Q: What surface does this 64-residue minibinder cover on its target, a bacterial isoquinoline 1-oxidoreductase subunit?

The target sequence is: MRTKTFFAFFALLFASSYVIADGRSEGRDDPKRSAELFLETAKVYRHPRCINCHPAGSKPTQGMDMHPHVMNVVRGPKDHGAVAMQCTACHGVKNNEASGVPGAPKWAVAPLSMGWQGLNDRELCEAIKDKKKNHGMSLEQLVEHNAKDELVGWAWKPGAGREPAPGTQESFGKLVAEWVATGAHCPN

The starting binder is: QLSEEEQQNIREMIAFQIFLMMPLEELEKLLKEFRKAKINTDLAEVLKQSVSIKQLQEEAEKNQ

The predicted pose of the binder on its target:
Amino acid sequence: MRTKTFFAFFALLFASSYVIADGRSEGRDDPKRSAELFLETAKVYRHPRCINCHPAGSKPTQGMDMHPHVMNVVRGPKDHGAVAMQCTACHGVKNNEASGVPGAPKWAVAPLSMGWQGLNDRELCEAIKDKKKNHGMSLEQLVEHNAKDELVGWAWKPGAGREPAPGTQESFGKLVAEWVATGAHCPN
Amino acid sequence: QLSEEEQQNIREMIAFQIFLMMPLEELEKLLKEFRKAKINTDLAEVLKQSVSIKQLQEEAEKNQ
Repeated sequence: MRTKTFFAFFALLFASSYVIADGRSEGRDDPKRSAELFLETAKVYRHPRCINCHPAGSKPTQGMDMHPHVMNVVRGPKDHGAVAMQCTACHGVKNNEASGVPGAPKWAVAPLSMGWQGLNDRELCEAIKDKKKNHGMSLEQLVEHNAKDELVGWAWKPGAGREPAPGTQESFGKLVAEWVATGAHCPN
Repeated sequence: QLSEEEQQNIREMIAFQIFLMMPLEELEKLLKEFRKAKINTDLAEVLKQSVSIKQLQEEAEKNQ
């Protein structure tokens, strides 16, 4: 009686451990919900606070109407501006109250491979999760980056009366985490 | 022959060079005058960038 009870109890613990570890660590694959979650995150990705630094071509944009950046600023060979006019010549590590010029740490244009402007929902989703197009980030690194990066966070504190991105960085980070936990599936 | 965009880029670069020759205090004073008059042209944007550059240069010199 004692040995049989011990084996049965041990077997139940193993089964419970497999279910808990498997289901919770990788999330619960749900392609329909994951695609819907991506569409919610896309409201942030497509906002001018994000798209202005993710142009399809060589020129970042500015403003809610996404017009060309003044002074013919370009991405440049390392995404930090032309050799003679680097982004950080004008953009400090924080918003400039006196001039109204925005700032955050690591101010730069996204690499050309991260040009989100003009992509449809499926294309944007695939680009964001493709390591060849997202600066080599894993899905887990994407969650951390979107939830906590200070340059990303600037989109919600842009200063000078600028419209912030929707929601908060925290709520955006949670949406990205849920998208990943459900399998990081893309809409059609 | 230069496009309208190329002509505008040249005008902006000329304005930028002129502003860089001015002391920071004079640029800040000019920016306040533009704001009072609600001047929101491309020239005002160049002025904002010029103020920012000079402020960041001054900060860098203090931190040497």

A: It covers mostly loops, around target residues Val70 to Asn72, Met85 and Asn96 to Val101, plus a short helical turn containing Cys90. All three binder helices reach this surface. Every structure and effect described here comes from comparing computer predictions, and none is measured. Each mutant is judged against the parent sequence, meaning the best design up to that point.

Q: What does p.Gln49Tyr do in the binder's third helix?

A: Computed binding goes up, and this mutant becomes the parent sequence. Gln49 rests against the target's Met71, Cys90 and Val101. Tyrosine keeps those partners, adds His69, Val70 and His91, and hydrogen bonds to His69. Its broad ring probably fills the space between these segments better while still offering a polar group.

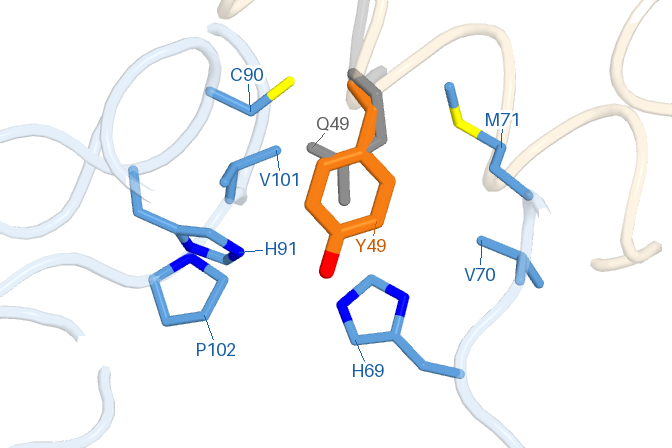
The p.Gln49Tyr edit, with the old side chain gray, the new one orange and target residues, including His69, Met71, Cys90 and Val101, blue. Here and below, any dashes link polar atoms that lie close in one sampled model; some don't hold up in repeat predictions, and the text doesn't count them.

Q: And p.Ser52Asn, a turn further along?

A: It underperforms badly in silico and is dropped. Ser52 hydrogen bonds to the backbone of target Cys90 and lies against Val101. With asparagine, the binder cannot be placed reliably, so the new contacts are unknown. The site may be too tight for a longer side chain.

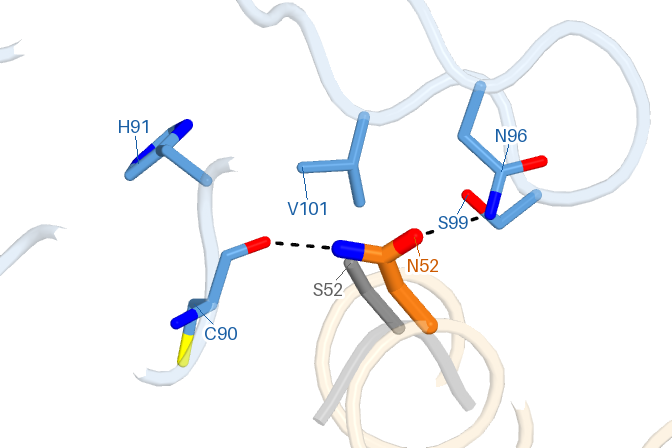
The p.Ser52Asn edit near target Cys90, Asn96 and Val101.

Q: How does p.Phe16Met + p.Glu45Ile fare?

A: Computed binding falls steeply, and neither edit is kept. In the parent sequence, Phe16 on the first helix covers the target's Met71 and Met85, while Glu45 on the third hydrogen bonds to Gln62 and touches Val70. The mutant has no dependable modelled arrangement, and this pair alone cannot apportion the blame.

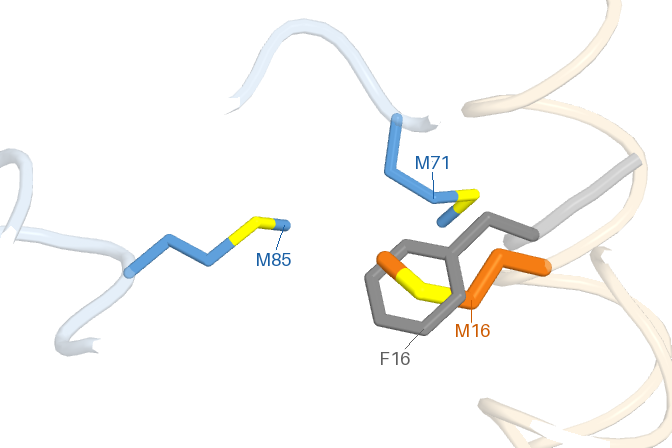
The p.Phe16Met edit beside target Met71 and Met85.

Q: What about p.Asn9Ala in the first helix?

A: It is predicted to be harmless but no improvement, so Asn9 stays. Alanine still touches target Asn72 but gives up asparagine's hydrogen bond to it. That bond seems to add little, perhaps because water can replace it.

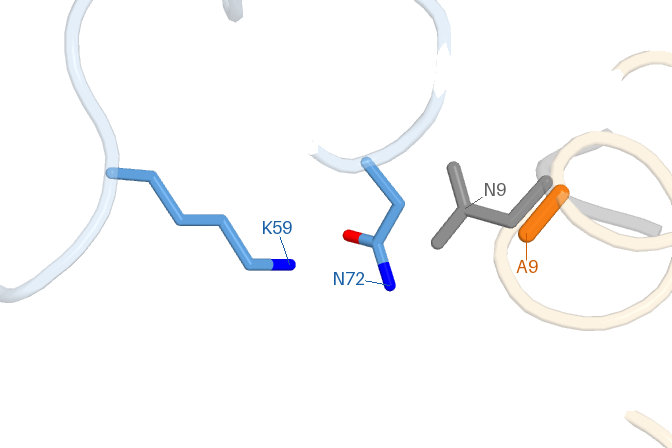
The p.Asn9Ala edit with target Lys59 and Asn72.

Q: What happens with p.Tyr49Thr?

A: The mutant falls far behind in silico, and tyrosine remains. No trustworthy complex emerges, but threonine is presumably too short to reach target His69 or to span from Met71 to Val101. Having a hydroxyl does not appear to be enough.

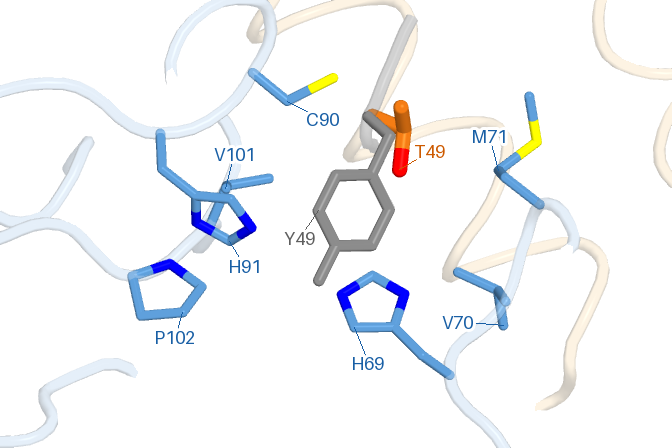
The p.Tyr49Thr edit among target His69, Met71, His91 and Val101.

Q: And p.Arg35His + p.Val51Thr?

A: The pair is predicted to be very harmful and is set aside. Arg35, on the second helix, hydrogen bonds to the backbone of target Ala98 and Ser99, and Val51, on the third, leans on Ser99. Histidine may lack arginine's reach, but the mutant's placement is uncertain and either edit could be responsible.

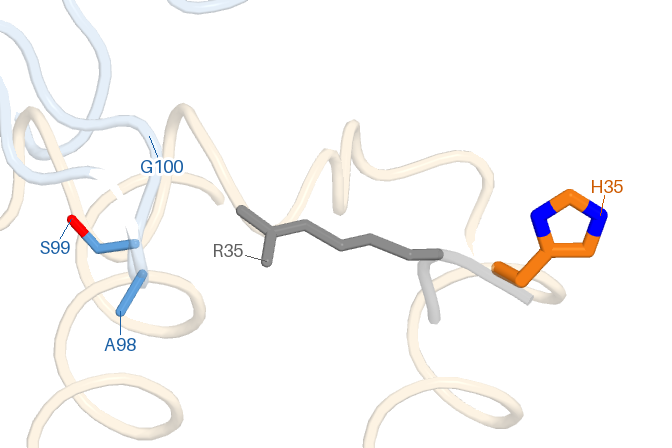
The p.Arg35His edit, laid onto the parent sequence's pose, with target Ala98, Ser99 and Gly100.

Q: What does p.Val51Thr do alone?

A: Computed binding again drops sharply, so valine stays. Threonine has nearly the same shape but swaps a methyl for a hydroxyl, suggesting that this spot against target Ser99 needs a nonpolar group. There is no reliable structure to confirm that. This edit could account for the previous result, leaving the effect of p.Arg35His unknown.

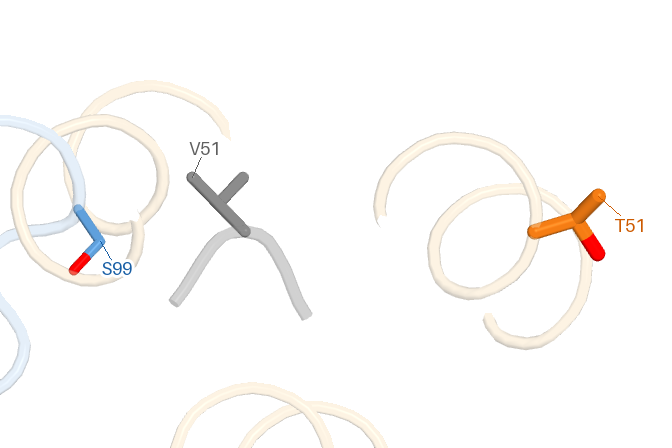
The p.Val51Thr edit, overlaid on the parent sequence's pose, beside target Ser99.

Q: How about p.Glu45Met + p.Val46Thr, neighbours in the third helix?

A: This mutant underperforms by a wide margin in silico and is discarded. Met45 still meets target Val70 but lacks glutamate's bond to Gln62, and Thr46 only grazes Met71, which valine sits against. The binder's Tyr49 also trades its hydrogen bond to His69 for one to Gln62. Both lost packing and rearranged bonds may contribute.

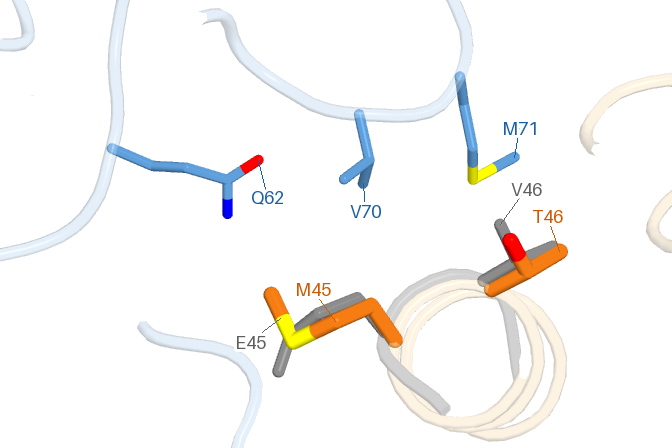
The p.Glu45Met + p.Val46Thr edits with target Gln62, Val70 and Met71.

Q: What comes of p.Leu56Lys, further down that helix?

A: Computed binding goes down, so leucine is retained. Leu56 lies on the target's Cys90 and Gly92, whereas lysine lies on Ala89 and Cys90. A charged side chain probably covers this patch less well, and a new contact between binder Val46 and target Val70 does not make up the difference.

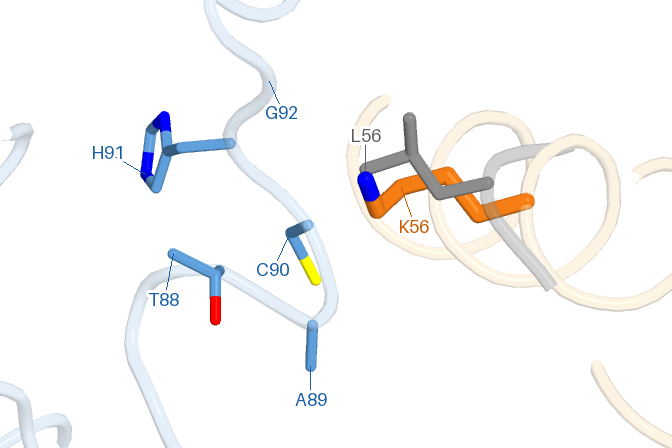
The p.Leu56Lys edit near target Ala89, Cys90 and Gly92.

Q: And p.Glu28Lys + p.Asp42Pro?

A: The mutant outperforms in silico, and both edits join the parent sequence. Glu28, in the second helix, has no lasting target contact, and lysine just brushes Ala98. Asp42, in the third, rests on target Val70, which proline hardly reaches. These contacts do not explain the gain. Proline might steady the start of its helix, but neither edit can be credited separately.

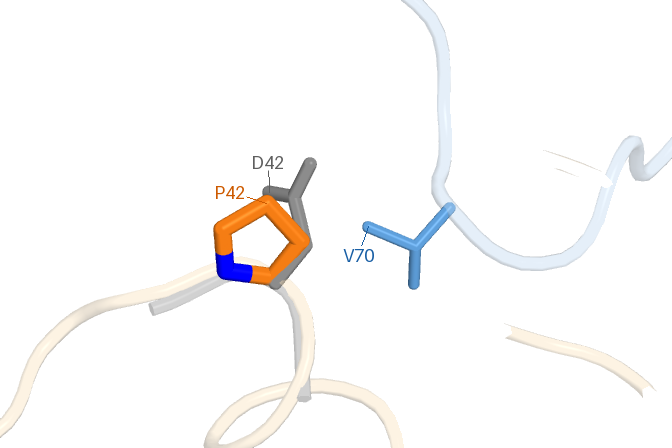
The p.Asp42Pro edit beside target Val70.

Q: What is the effect of p.Ile53Lys?

A: It is predicted to be helpful and is carried forward. Ile53, in the third helix, presses on target Ala89 and Cys90, while lysine only skims them, and binder Ser52 loses its packing against Cys90. The first helix gains, however: Asn9 hydrogen bonds to target Asn72, Glu12 meets Met71, and Met13 meets Met85. Easing one contact may let the binder settle better elsewhere.

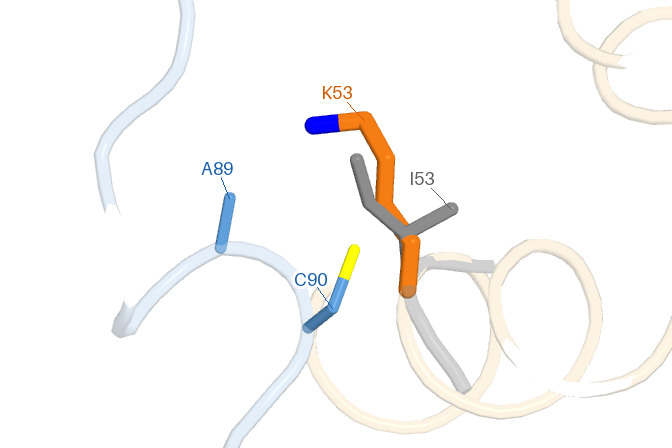
The p.Ile53Lys edit with target Ala89 and Cys90.

Q: How does p.Val51Leu compare?

A: Computed binding is essentially unchanged, and the parent sequence keeps valine. Leucine touches target Ala98 as well as Ser99. Elsewhere, binder Tyr49 replaces Glu45 in bonding to target Gln62, and Lys53 settles against target Ala89. Alongside the threonine result, this suggests that nonpolar character matters more here than exact size.

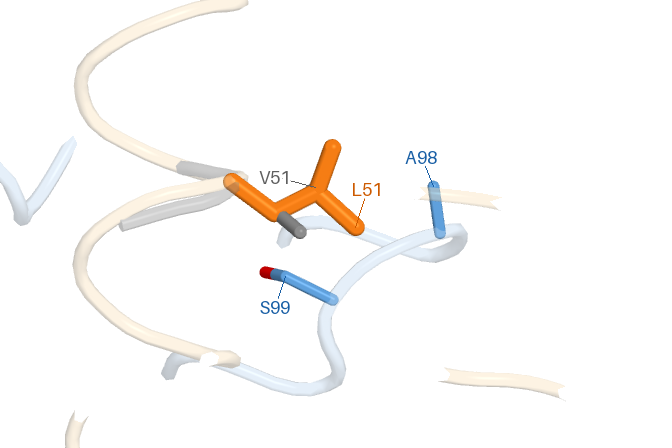
The p.Val51Leu edit next to target Ala98 and Ser99.

Q: What about p.Phe16Arg?

A: It underperforms in silico and is not adopted. Arginine keeps phenylalanine's contact with target Met71 but loses Met85. On the same binder helix, Asn9 loses its bond to Asn72, and Glu12 its packing against Val70 and Met71. The target's methionines likely suit an aromatic ring better than a charged group.

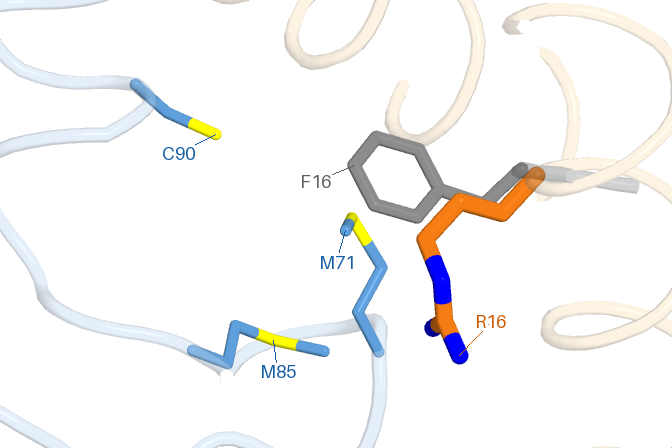
The p.Phe16Arg edit with target Met71, Met85 and Cys90.

Q: And p.Glu45Ile by itself?

A: It is predicted to be harmful, so glutamate stays. Isoleucine preserves the contact with target Val70, but its side chain cannot hydrogen bond to Gln62. Binder Tyr49 also loses its bond to His69, as in the mutant containing Met45. Glutamate may therefore help orient the tyrosine, besides making its own bond.

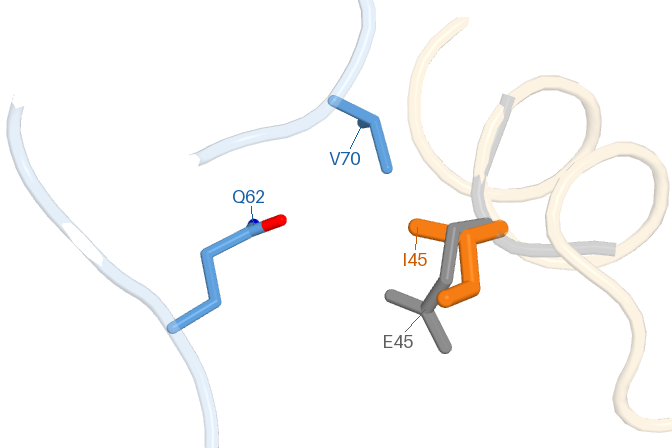
The p.Glu45Ile edit near target Gln62 and Val70.

Q: What does p.Ser52Phe do?

A: Computed binding goes down a long way, and serine is kept. The ring touches target Cys90, His91, Asn96 and Val101 but forfeits serine's bond to the Cys90 backbone. Binder Phe16 leaves Met85, Arg35 loses its bond to Ala98, and Glu45 switches from Gln62 to His67. Although Val46 and Tyr49 gain contacts, the bulk seems to shift the interface, consistent with the poor showing of asparagine here.

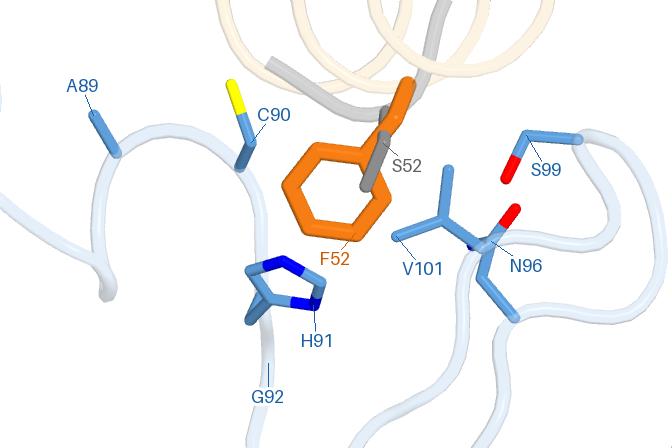
The p.Ser52Phe edit among target Cys90, His91, Asn96 and Val101.

Q: Which design ranks highest overall?

A: The one carrying p.Glu28Lys + p.Asp42Pro + p.Gln49Tyr + p.Ile53Lys. It far outperforms the starting binder in silico, and its interface is predicted with confidence.

Its sequence is: QLSEEEQQNIREMIAFQIFLMMPLEELKKLLKEFRKAKINTPLAEVLKYSVSKKQLQEEAEKNQ

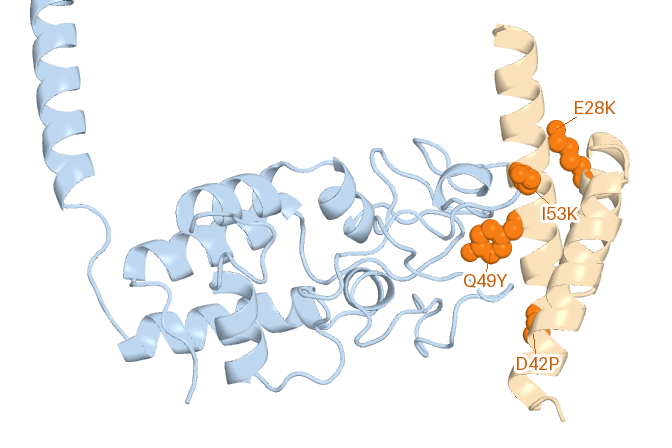
The whole final complex, with the target pale blue, the binder pale orange and side chains that differ from the start as orange spheres.

Q: So what does this target want from a binder?

A: The predictions favor a third helix with tyrosine at 49, bridging the target's His69 to Met71 loop and the Cys90 and Val101 region, and a small serine at 52 bonding to the Cys90 backbone. Around these, they favor glutamate at 45, valine or leucine at 51, leucine at 56 and, on the first helix, phenylalanine at 16 over the target's methionines. Binder Arg35 and Val46 also make modelled contacts, though their separate worth is untested, and position 9 tolerates alanine. Lysine is preferred to isoleucine at 53, and Lys28 with Pro42 is favored as a pair.

The predictions argue against enlarging position 52, shrinking 49, putting threonine at 51, placing a positive charge at 16 or 56, or making 45 nonpolar.